# Covering the helical face of a UPF0033 domain protein with a nanobody

The surface covered here is one helical face of a bacterial UPF0033 domain-containing protein. It offers a greasy strip running from a short cysteine-proline loop onto the helices, with a row of positively charged side chains alongside. The binder is a nanobody (VHH) of 124 residues. Everything below, structures and outcomes alike, is computed; nothing has been measured in an assay.

Target sequence: MLLIYLYVKFYFDKVEFTIPSGLLALIRRVDKETGMADIKPDKVLDVRGLKCPMPLVKVRQSLRNMHSGEVLEIVADDITTKSTFAAYLKHSGDELLELDEAGEEIRYYIRKK

Starting binder sequence: QVQLVESGGGLVQAGGSLRLSCAASERADSIFVMGWFRQAPGKEREFVAAIYFKIDLTDYADSVKGRFTISRDNNKNTISLQMNSLKPEDTAVYYCAAILEDDDYDDDDQLLHWGQGTQVTVSS

This is the structural model for those sequences.
Amino acid sequence: MLLIYLYVKFYFDKVEFTIPSGLLALIRRVDKETGMADIKPDKVLDVRGLKCPMPLVKVRQSLRNMHSGEVLEIVADDITTKSTFAAYLKHSGDELLELDEAGEEIRYYIRKK
Amino acid sequence: QVQLVESGGGLVQAGGSLRLSCAASERADSIFVMGWFRQAPGKEREFVAAIYFKIDLTDYADSVKGRFTISRDNNKNTISLQMNSLKPEDTAVYYCAAILEDDDYDDDDQLLHWGQGTQVTVSS
Repeated sequence: MLLIYLYVKFYFDKVEFTIPSGLLALIRRVDKETGMADIKPDKVLDVRGLKCPMPLVKVRQSLRNMHSGEVLEIVADDITTKSTFAAYLKHSGDELLELDEAGEEIRYYIRKK
Repeated sequence: QVQLVESGGGLVQAGGSLRLSCAASERADSIFVMGWFRQAPGKEREFVAAIYFKIDLTDYADSVKGRFTISRDNNKNTISLQMNSLKPEDTAVYYCAAILEDDDYDDDDQLLHWGQGTQVTVSS
């Protein structure tokens, strides 16, 4: 497992191209198992099971109640959140730090501007 | 307090079309998102379509994608739902819903403002 992780990480760090979503999920899972915690969130919001518009509504509410520089972790399972959150962050100015897909879950790490 | 007034419901045969409208009492610049939900007999209320006023984005439930179109009317605080190729399973009470820019709730269940609903019945 570790040797596969190191090979895939080294290879994709050296080149720019589209990575299949399944392989990206595997890389991120191995990275979490072998490394230290990447980003420590200040607040966690779970929007799994929610459909448009509720995931974005709850993300907006959480970010409005946070201080500048704080990090929100969001756990989602609706694929439309990728485009919806991207559009909102462009408007709000908050920063997407990381997007992590594993199975049917999507994790976002957003820093409040 | 925002008020939402729906119109356009009715009875239509399968394959037909209807256009729903919803007017909000608030100014357009006070609205974050407006949209439609529906509730069929014996089922939970489900999302249909939404239009975000600030980010110029629309979204649809999979079951209506390609058949329904949500839009804002020239009045800016009115949305419409054009429903084409209607099926009997589209039969429901359709509720207009809104979230304002300055909405601040202590309770997650009170994030949406609701209209009274309009009945859509699609006969086979």

Residues are numbered in order along each chain, so the binder's numbers may differ from standard antibody schemes.

On the target, the greasy strip includes C52, P53, M54, L56, V57, A87 and Y88, while K58, R60 and R64 supply the positive charge. In the starting binder, F32 (CDR1) and Y52 (CDR2) both rest against L56, and I55 (CDR2) sits against A87, Y88 and H91. CDR3 covers the charged side: the backbones of L100 and E101 hydrogen-bond to R60, and D108 forms a salt bridge with K58. Each step below makes one or two changes to the running best, which at first is this starting design.

## The greasy strip under CDR1 and CDR2

F32→L, when placed in the running best, is predicted to shift binding unfavorably, so F32 stays. The phenylalanine lies in CDR1 against the target's L56, R60 and Y88. With leucine the model settles on no reliable placement, so there are no new contacts to compare. Leucine is still greasy but has no aromatic ring, and the loss of that flat, broad surface probably matters beside Y88.

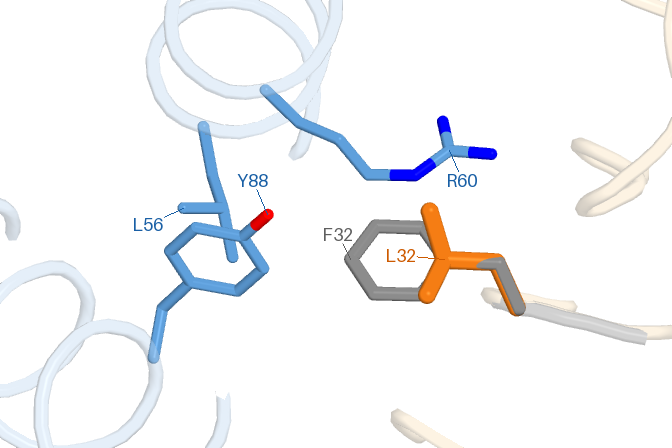
F32→L laid onto the earlier design's pose, with the old side chain gray, the new one orange and the target's L56, R60 and Y88 blue. Each close-up shows one of several predicted models, with close polar atoms joined by dashes; the discussion ignores those that don't recur across predictions.

With L57→T, the binder appears, in the prediction, to bind about as tightly as before; the running best is kept. L57 sits in CDR2 against the target's T84. The shorter, more polar threonine makes only marginal contact with T84 and A87, and the salt bridge between the binder's D108 and the target's K58 also disappears from the model. Since neither loss shows in the outcome, the leucine's contact with T84 probably contributes little.

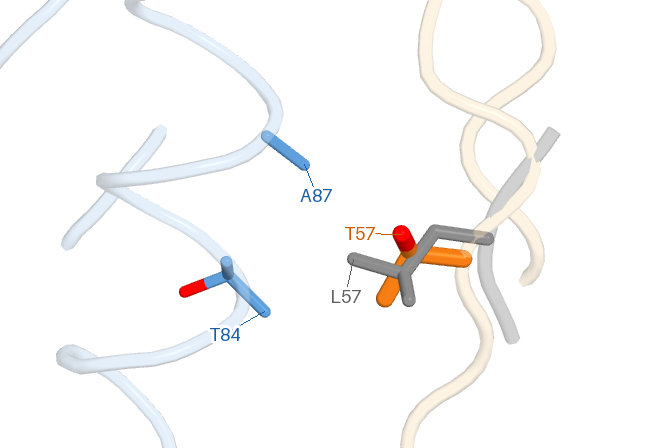
L57→T in CDR2, with the target's T84 and A87.

Versus the running best, Y52→V is predicted to bind far worse, and it is dropped. Y52 is a CDR2 residue lying over the target's C52, P53 and L56, the middle of the greasy strip. Valine is greasy too, but much smaller and without a ring, so it probably cannot cover the same area. The modelled complex is too uncertain to show what valine does instead.

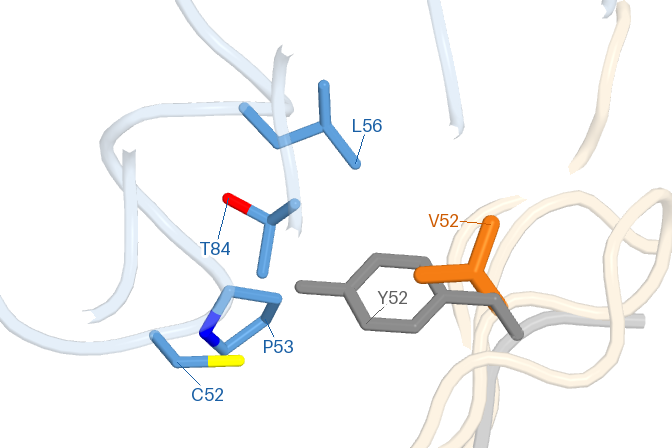
Y52→V in CDR2, with the target's C52, P53, L56 and T84.

Scored next: Y52→G. Verdict: a predicted loss, so the tyrosine remains. Glycine has no side chain at all, leaving nothing to reach C52, P53 and L56, and again the pose cannot be trusted. The loss is plain but smaller than valine's, so side-chain size alone does not rank the two. What they share is the missing aromatic ring.

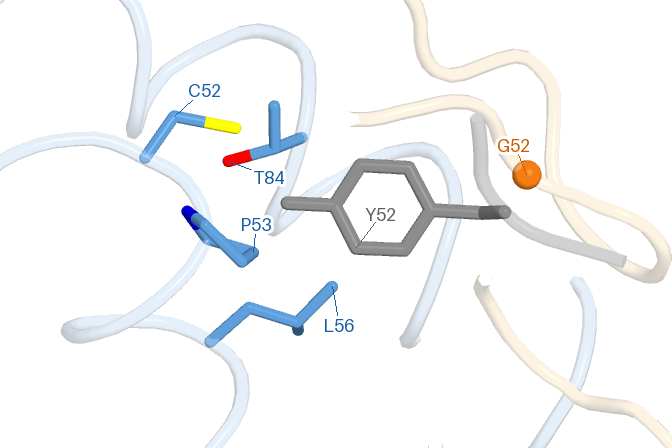
Y52→G in CDR2, with the target's C52, P53, L56 and T84.

## CDR3 beside the arginines, and back to the strip

Should I99→F + E101→R be adopted, the target is expected to be held much more weakly; neither change is kept. Both residues are in CDR3. I99 lies against the target's V57, and the backbone of E101 hydrogen-bonds to R60 and R64. The altered loop has no dependable placement in the model. Exchanging a negative side chain for a positive one next to two arginines probably invites repulsion, though the pair was tried together and the share owed to the phenylalanine is unknown.

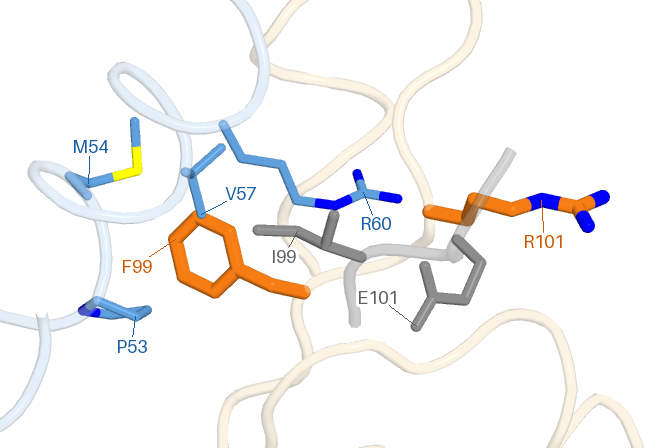
I99→F and E101→R in CDR3, with the target's P53, M54, V57 and R60.

F32→R makes predicted binding far weaker, and the phenylalanine stays in place. This is the CDR1 position that faces L56, R60 and Y88. Arginine gives up the greasy ring and brings a positive charge close to the target's R60, a likely double cost. The model offers no clear pose for it. The predicted drop is larger than leucine's, which fits a site that wants a ring and tolerates charge poorly.

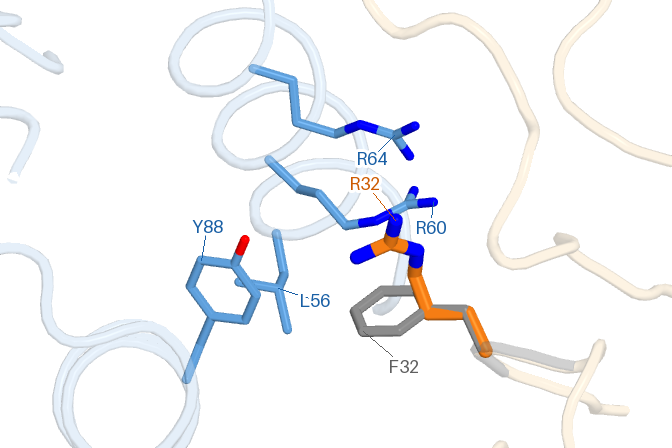
F32→R laid onto the earlier design's pose, with the target's L56, R60, R64 and Y88.

Y52→T + I55→G, when placed in the running best, is predicted to shift binding strongly in the unfavorable direction, so both original residues stay. The two positions are neighbors in CDR2: Y52 covers C52, P53 and L56, while I55 reaches A87, Y88 and H91. Together the changes strip away much of the greasy surface that CDR2 presents, which probably explains why no firm placement emerges. The threonine result agrees with the earlier losses at position 52, but the glycine's part cannot be separated out.

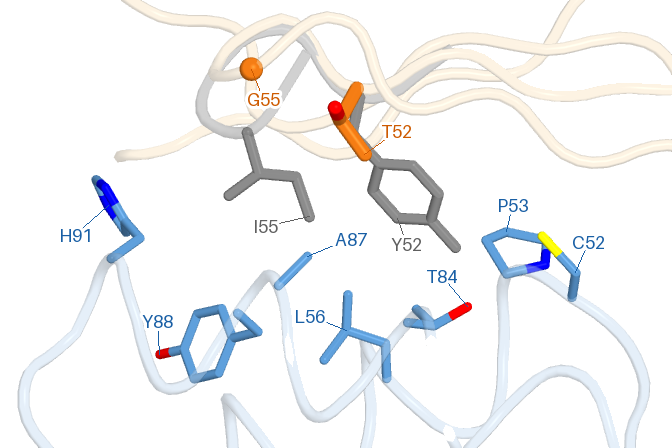
Y52→T and I55→G laid onto the earlier design's pose, with the target's C52, P53, L56, T84, A87, Y88 and H91.

## CDR3 along the charged helix

With Y105→P, the binder appears, by prediction, to bind about as tightly as before, and the tyrosine is retained. Y105 is in CDR3, where its backbone hydrogen-bonds to the target's Q61. Proline loses that bond but rests against Q61 instead, and E101 gains a salt bridge with R64. The gains and losses may roughly cancel. Tyrosine's ring makes no listed contact here, so losing it should cost little.

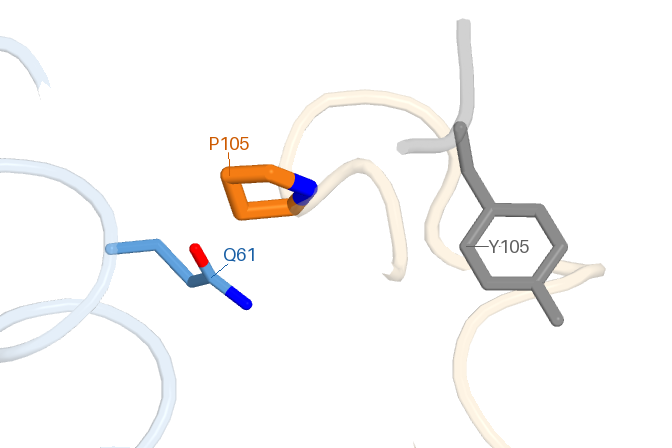
Y105→P in CDR3, with the old binder laid onto the new pose and the target's Q61 shown.

Versus the running best, L100→K + E101→R is predicted to bind far worse, and the pair is set aside. These adjacent CDR3 residues both hydrogen-bond to R60 through their backbones, and E101 also reaches R64 that way. The changes add two positive side chains beside target arginines and remove a negative one, so charge repulsion is the likely problem. No reliable pose remains to test that idea, and the two changes cannot be told apart.

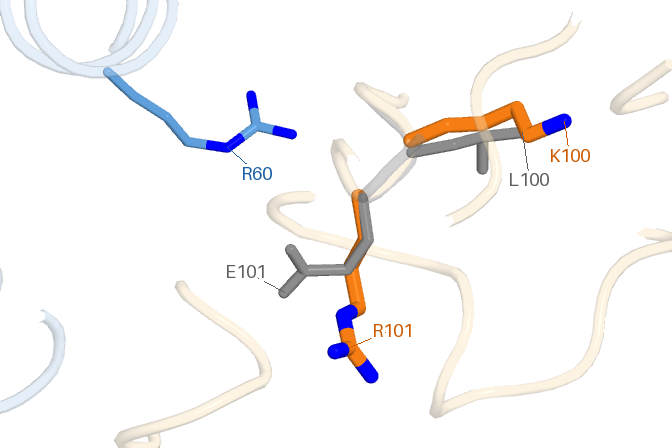
L100→K and E101→R laid onto the earlier design's pose, with the target's R60.

Scored next: I55→K + L111→K. Verdict: a large predicted loss, with both changes rejected. I55 in CDR2 lies against A87, Y88 and H91; L111 in CDR3 lies against M54. Each change puts a charged side chain where a greasy one had greasy neighbors, a poor match that probably accounts for the loss of a confident placement. Which lysine does more harm is not resolved.

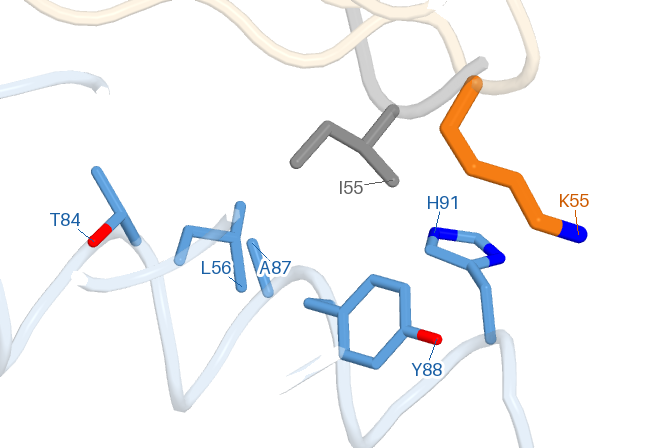
I55→K in CDR2, one of the step's two changes, with the target's L56, T84, A87, Y88 and H91.

## Positions 59 and 105

Should D59→N + Y105→N be adopted, the target is expected to be held far more tightly, and this pair becomes the new running best. D59 sits in CDR2 against C52. Asparagine keeps that contact and adds a hydrogen bond to T84, while N105 keeps the backbone hydrogen bond to Q61 that the tyrosine had. F47, a framework residue, loses its contact with P53. The new bond may help, but the changes came together, so neither can claim the gain.

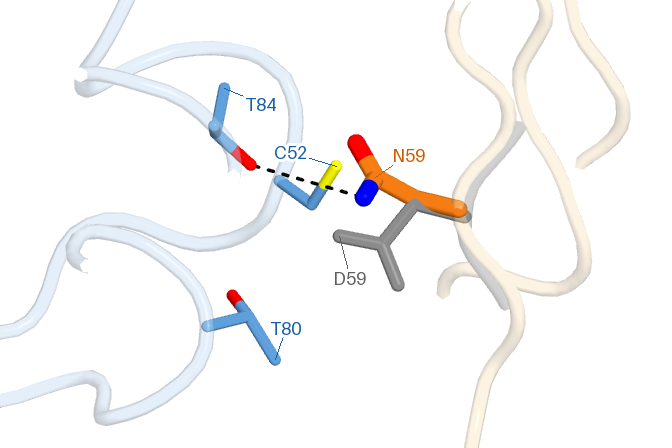
D59→N in CDR2, one of the step's two changes, with the target's C52, T80 and T84.

N105→P makes predicted binding weaker, so N105 stays. Proline loses the backbone hydrogen bond to Q61 and is left with only slight contact there; the binder's D108 also no longer rests against M54. The lost bond is a reasonable suspect. Proline was about level with tyrosine here earlier but falls short of asparagine now, which hints that N105 contributes to the preceding gain, though the surrounding design has also changed.

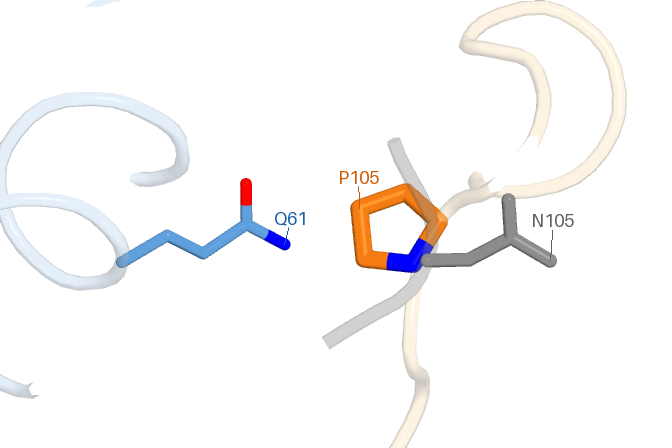
N105→P in CDR3, with the target's Q61.

## CDR3 against M54 and V57

D109→N + L112→A, when placed in the running best, is predicted to shift binding unfavorably, and neither is carried forward. D109 has no steady contact with the target before or after. L112 makes a light contact with M54, which the smaller alanine loses, and D108 loses its contact with M54 as well. Less greasy cover over M54 is a plausible cause, but the step does not isolate it.

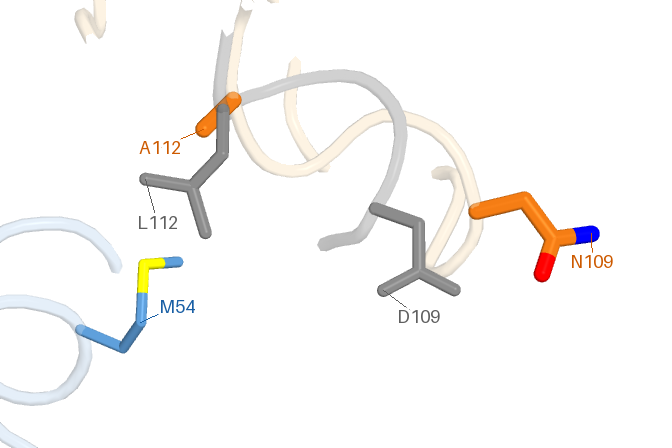
D109→N and L112→A in CDR3, with the target's M54.

With I99→N, the binder appears, in the prediction, to bind far more tightly, and the change joins the running best. This CDR3 residue lies against V57 both before and after, so its own contact does not explain the result. Elsewhere, F32 now meets Y88, F37 meets P53 and I55 meets A87. These extra greasy contacts suggest a better-seated binder, but why a polar residue beside V57 would bring them about is unclear.

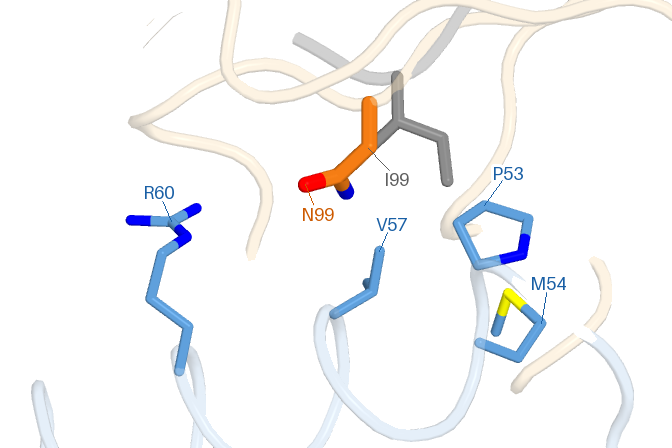
I99→N in CDR3, with the target's P53, M54, V57 and R60.

## The CDR2 tip and the end of CDR3

Versus the running best, K54→H is predicted to bind about equally well, and K54 is kept. The lysine is in CDR2 at the margin of the interface, with only a glancing contact to the target's H91. Histidine touches H91 just as lightly, so an unchanged outcome is unsurprising.

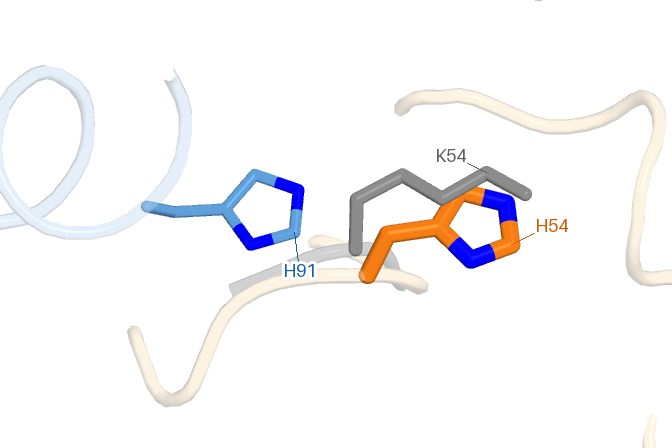
K54→H in CDR2, with the target's H91.

Scored next: Y52→F + K54→N. Verdict: neutral by prediction, and the running best stands. F52 keeps the ring over P53 and L56 and regains contact with C52. N54 lies against H91 and adds a backbone hydrogen bond to it. The extra contacts bring no predicted gain, and the contacts alone do not say why. Phenylalanine does, however, preserve the aromatic surface that valine, glycine and threonine lack.

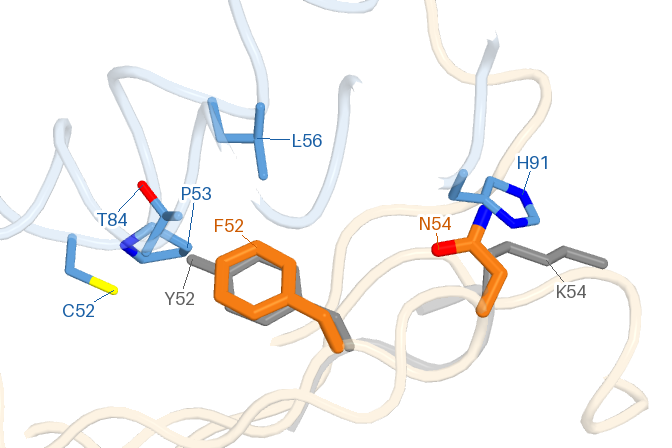
Y52→F and K54→N in CDR2, with the target's C52, P53, L56, T84 and H91.

Should Y52→F + L111→F be adopted, the target is expected to be held more weakly, so both are declined. F52 holds its place over P53 and L56, and F111 keeps M54 and V57 while adding P53. F47 and A50 also gain P53, and D103 gains a backbone hydrogen bond to Q61. Against that, F32 loses L56 and Y88, and V33 loses P53. The larger ring at 111 may push CDR1 out of place; Y52→F was harmless alongside K54→N, which points toward L111→F without proving it.

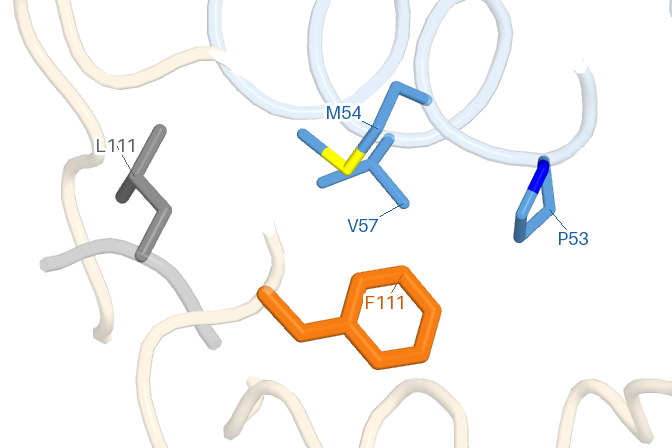
L111→F in CDR3, with the old binder laid onto the new pose and the target's P53, M54 and V57 shown.

## The best design and what this surface wants

The overall best carries three changes from the start, D59→N, Y105→N and I99→N, and is predicted to bind far better than the starting design.

Final binder sequence: QVQLVESGGGLVQAGGSLRLSCAASERADSIFVMGWFRQAPGKEREFVAAIYFKIDLTNYADSVKGRFTISRDNNKNTISLQMNSLKPEDTAVYYCAANLEDDDNDDDDQLLHWGQGTQVTVSS

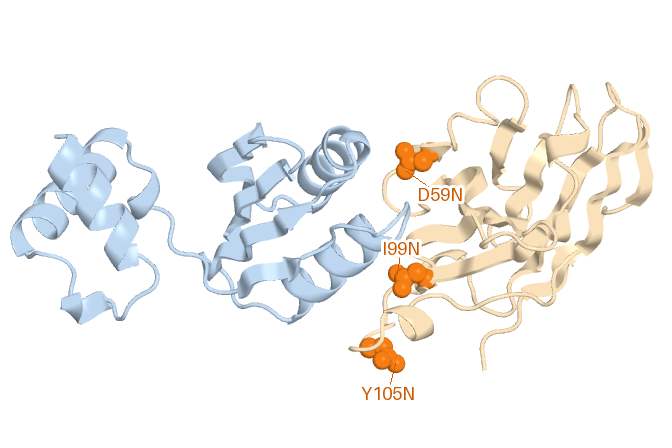
The whole final complex, target pale blue and binder pale orange, with the side chains that differ from the start as orange spheres.

The predictions favor a binder that lays aromatic and greasy side chains along the strip and keeps positive charge away from the arginines. Position 32 wants phenylalanine: leucine loses and arginine loses more. Position 52 wants an aromatic ring, since valine and glycine both fail alone, threonine fails in a pair, and phenylalanine is tolerated in one pair. Isoleucine at 55 is best left alone, although its replacements were only tried alongside other changes.

In CDR3, E101 in the final model forms a salt bridge with R60, and D108 forms one with K58. Acidic residues suit this side of the target, and both pairs that put arginine at 101 do badly. L111 and L112 cover M54; lysine, phenylalanine and alanine there all came in losing pairs, so keeping leucine is the cautious choice.

Asparagine is favored at 99, for reasons the contacts leave open. It is also favored at 59 and 105 as a pair, with some support for 105 separately. The hydrogen bond from N59 to T84 is absent from the final model, so it is not a firm design rule. Positions 54 and 57 look forgiving, and changes there promise little. Above all, the predictions warn against trading rings for small side chains at the center, or placing lysine or arginine where the target is already greasy or positive.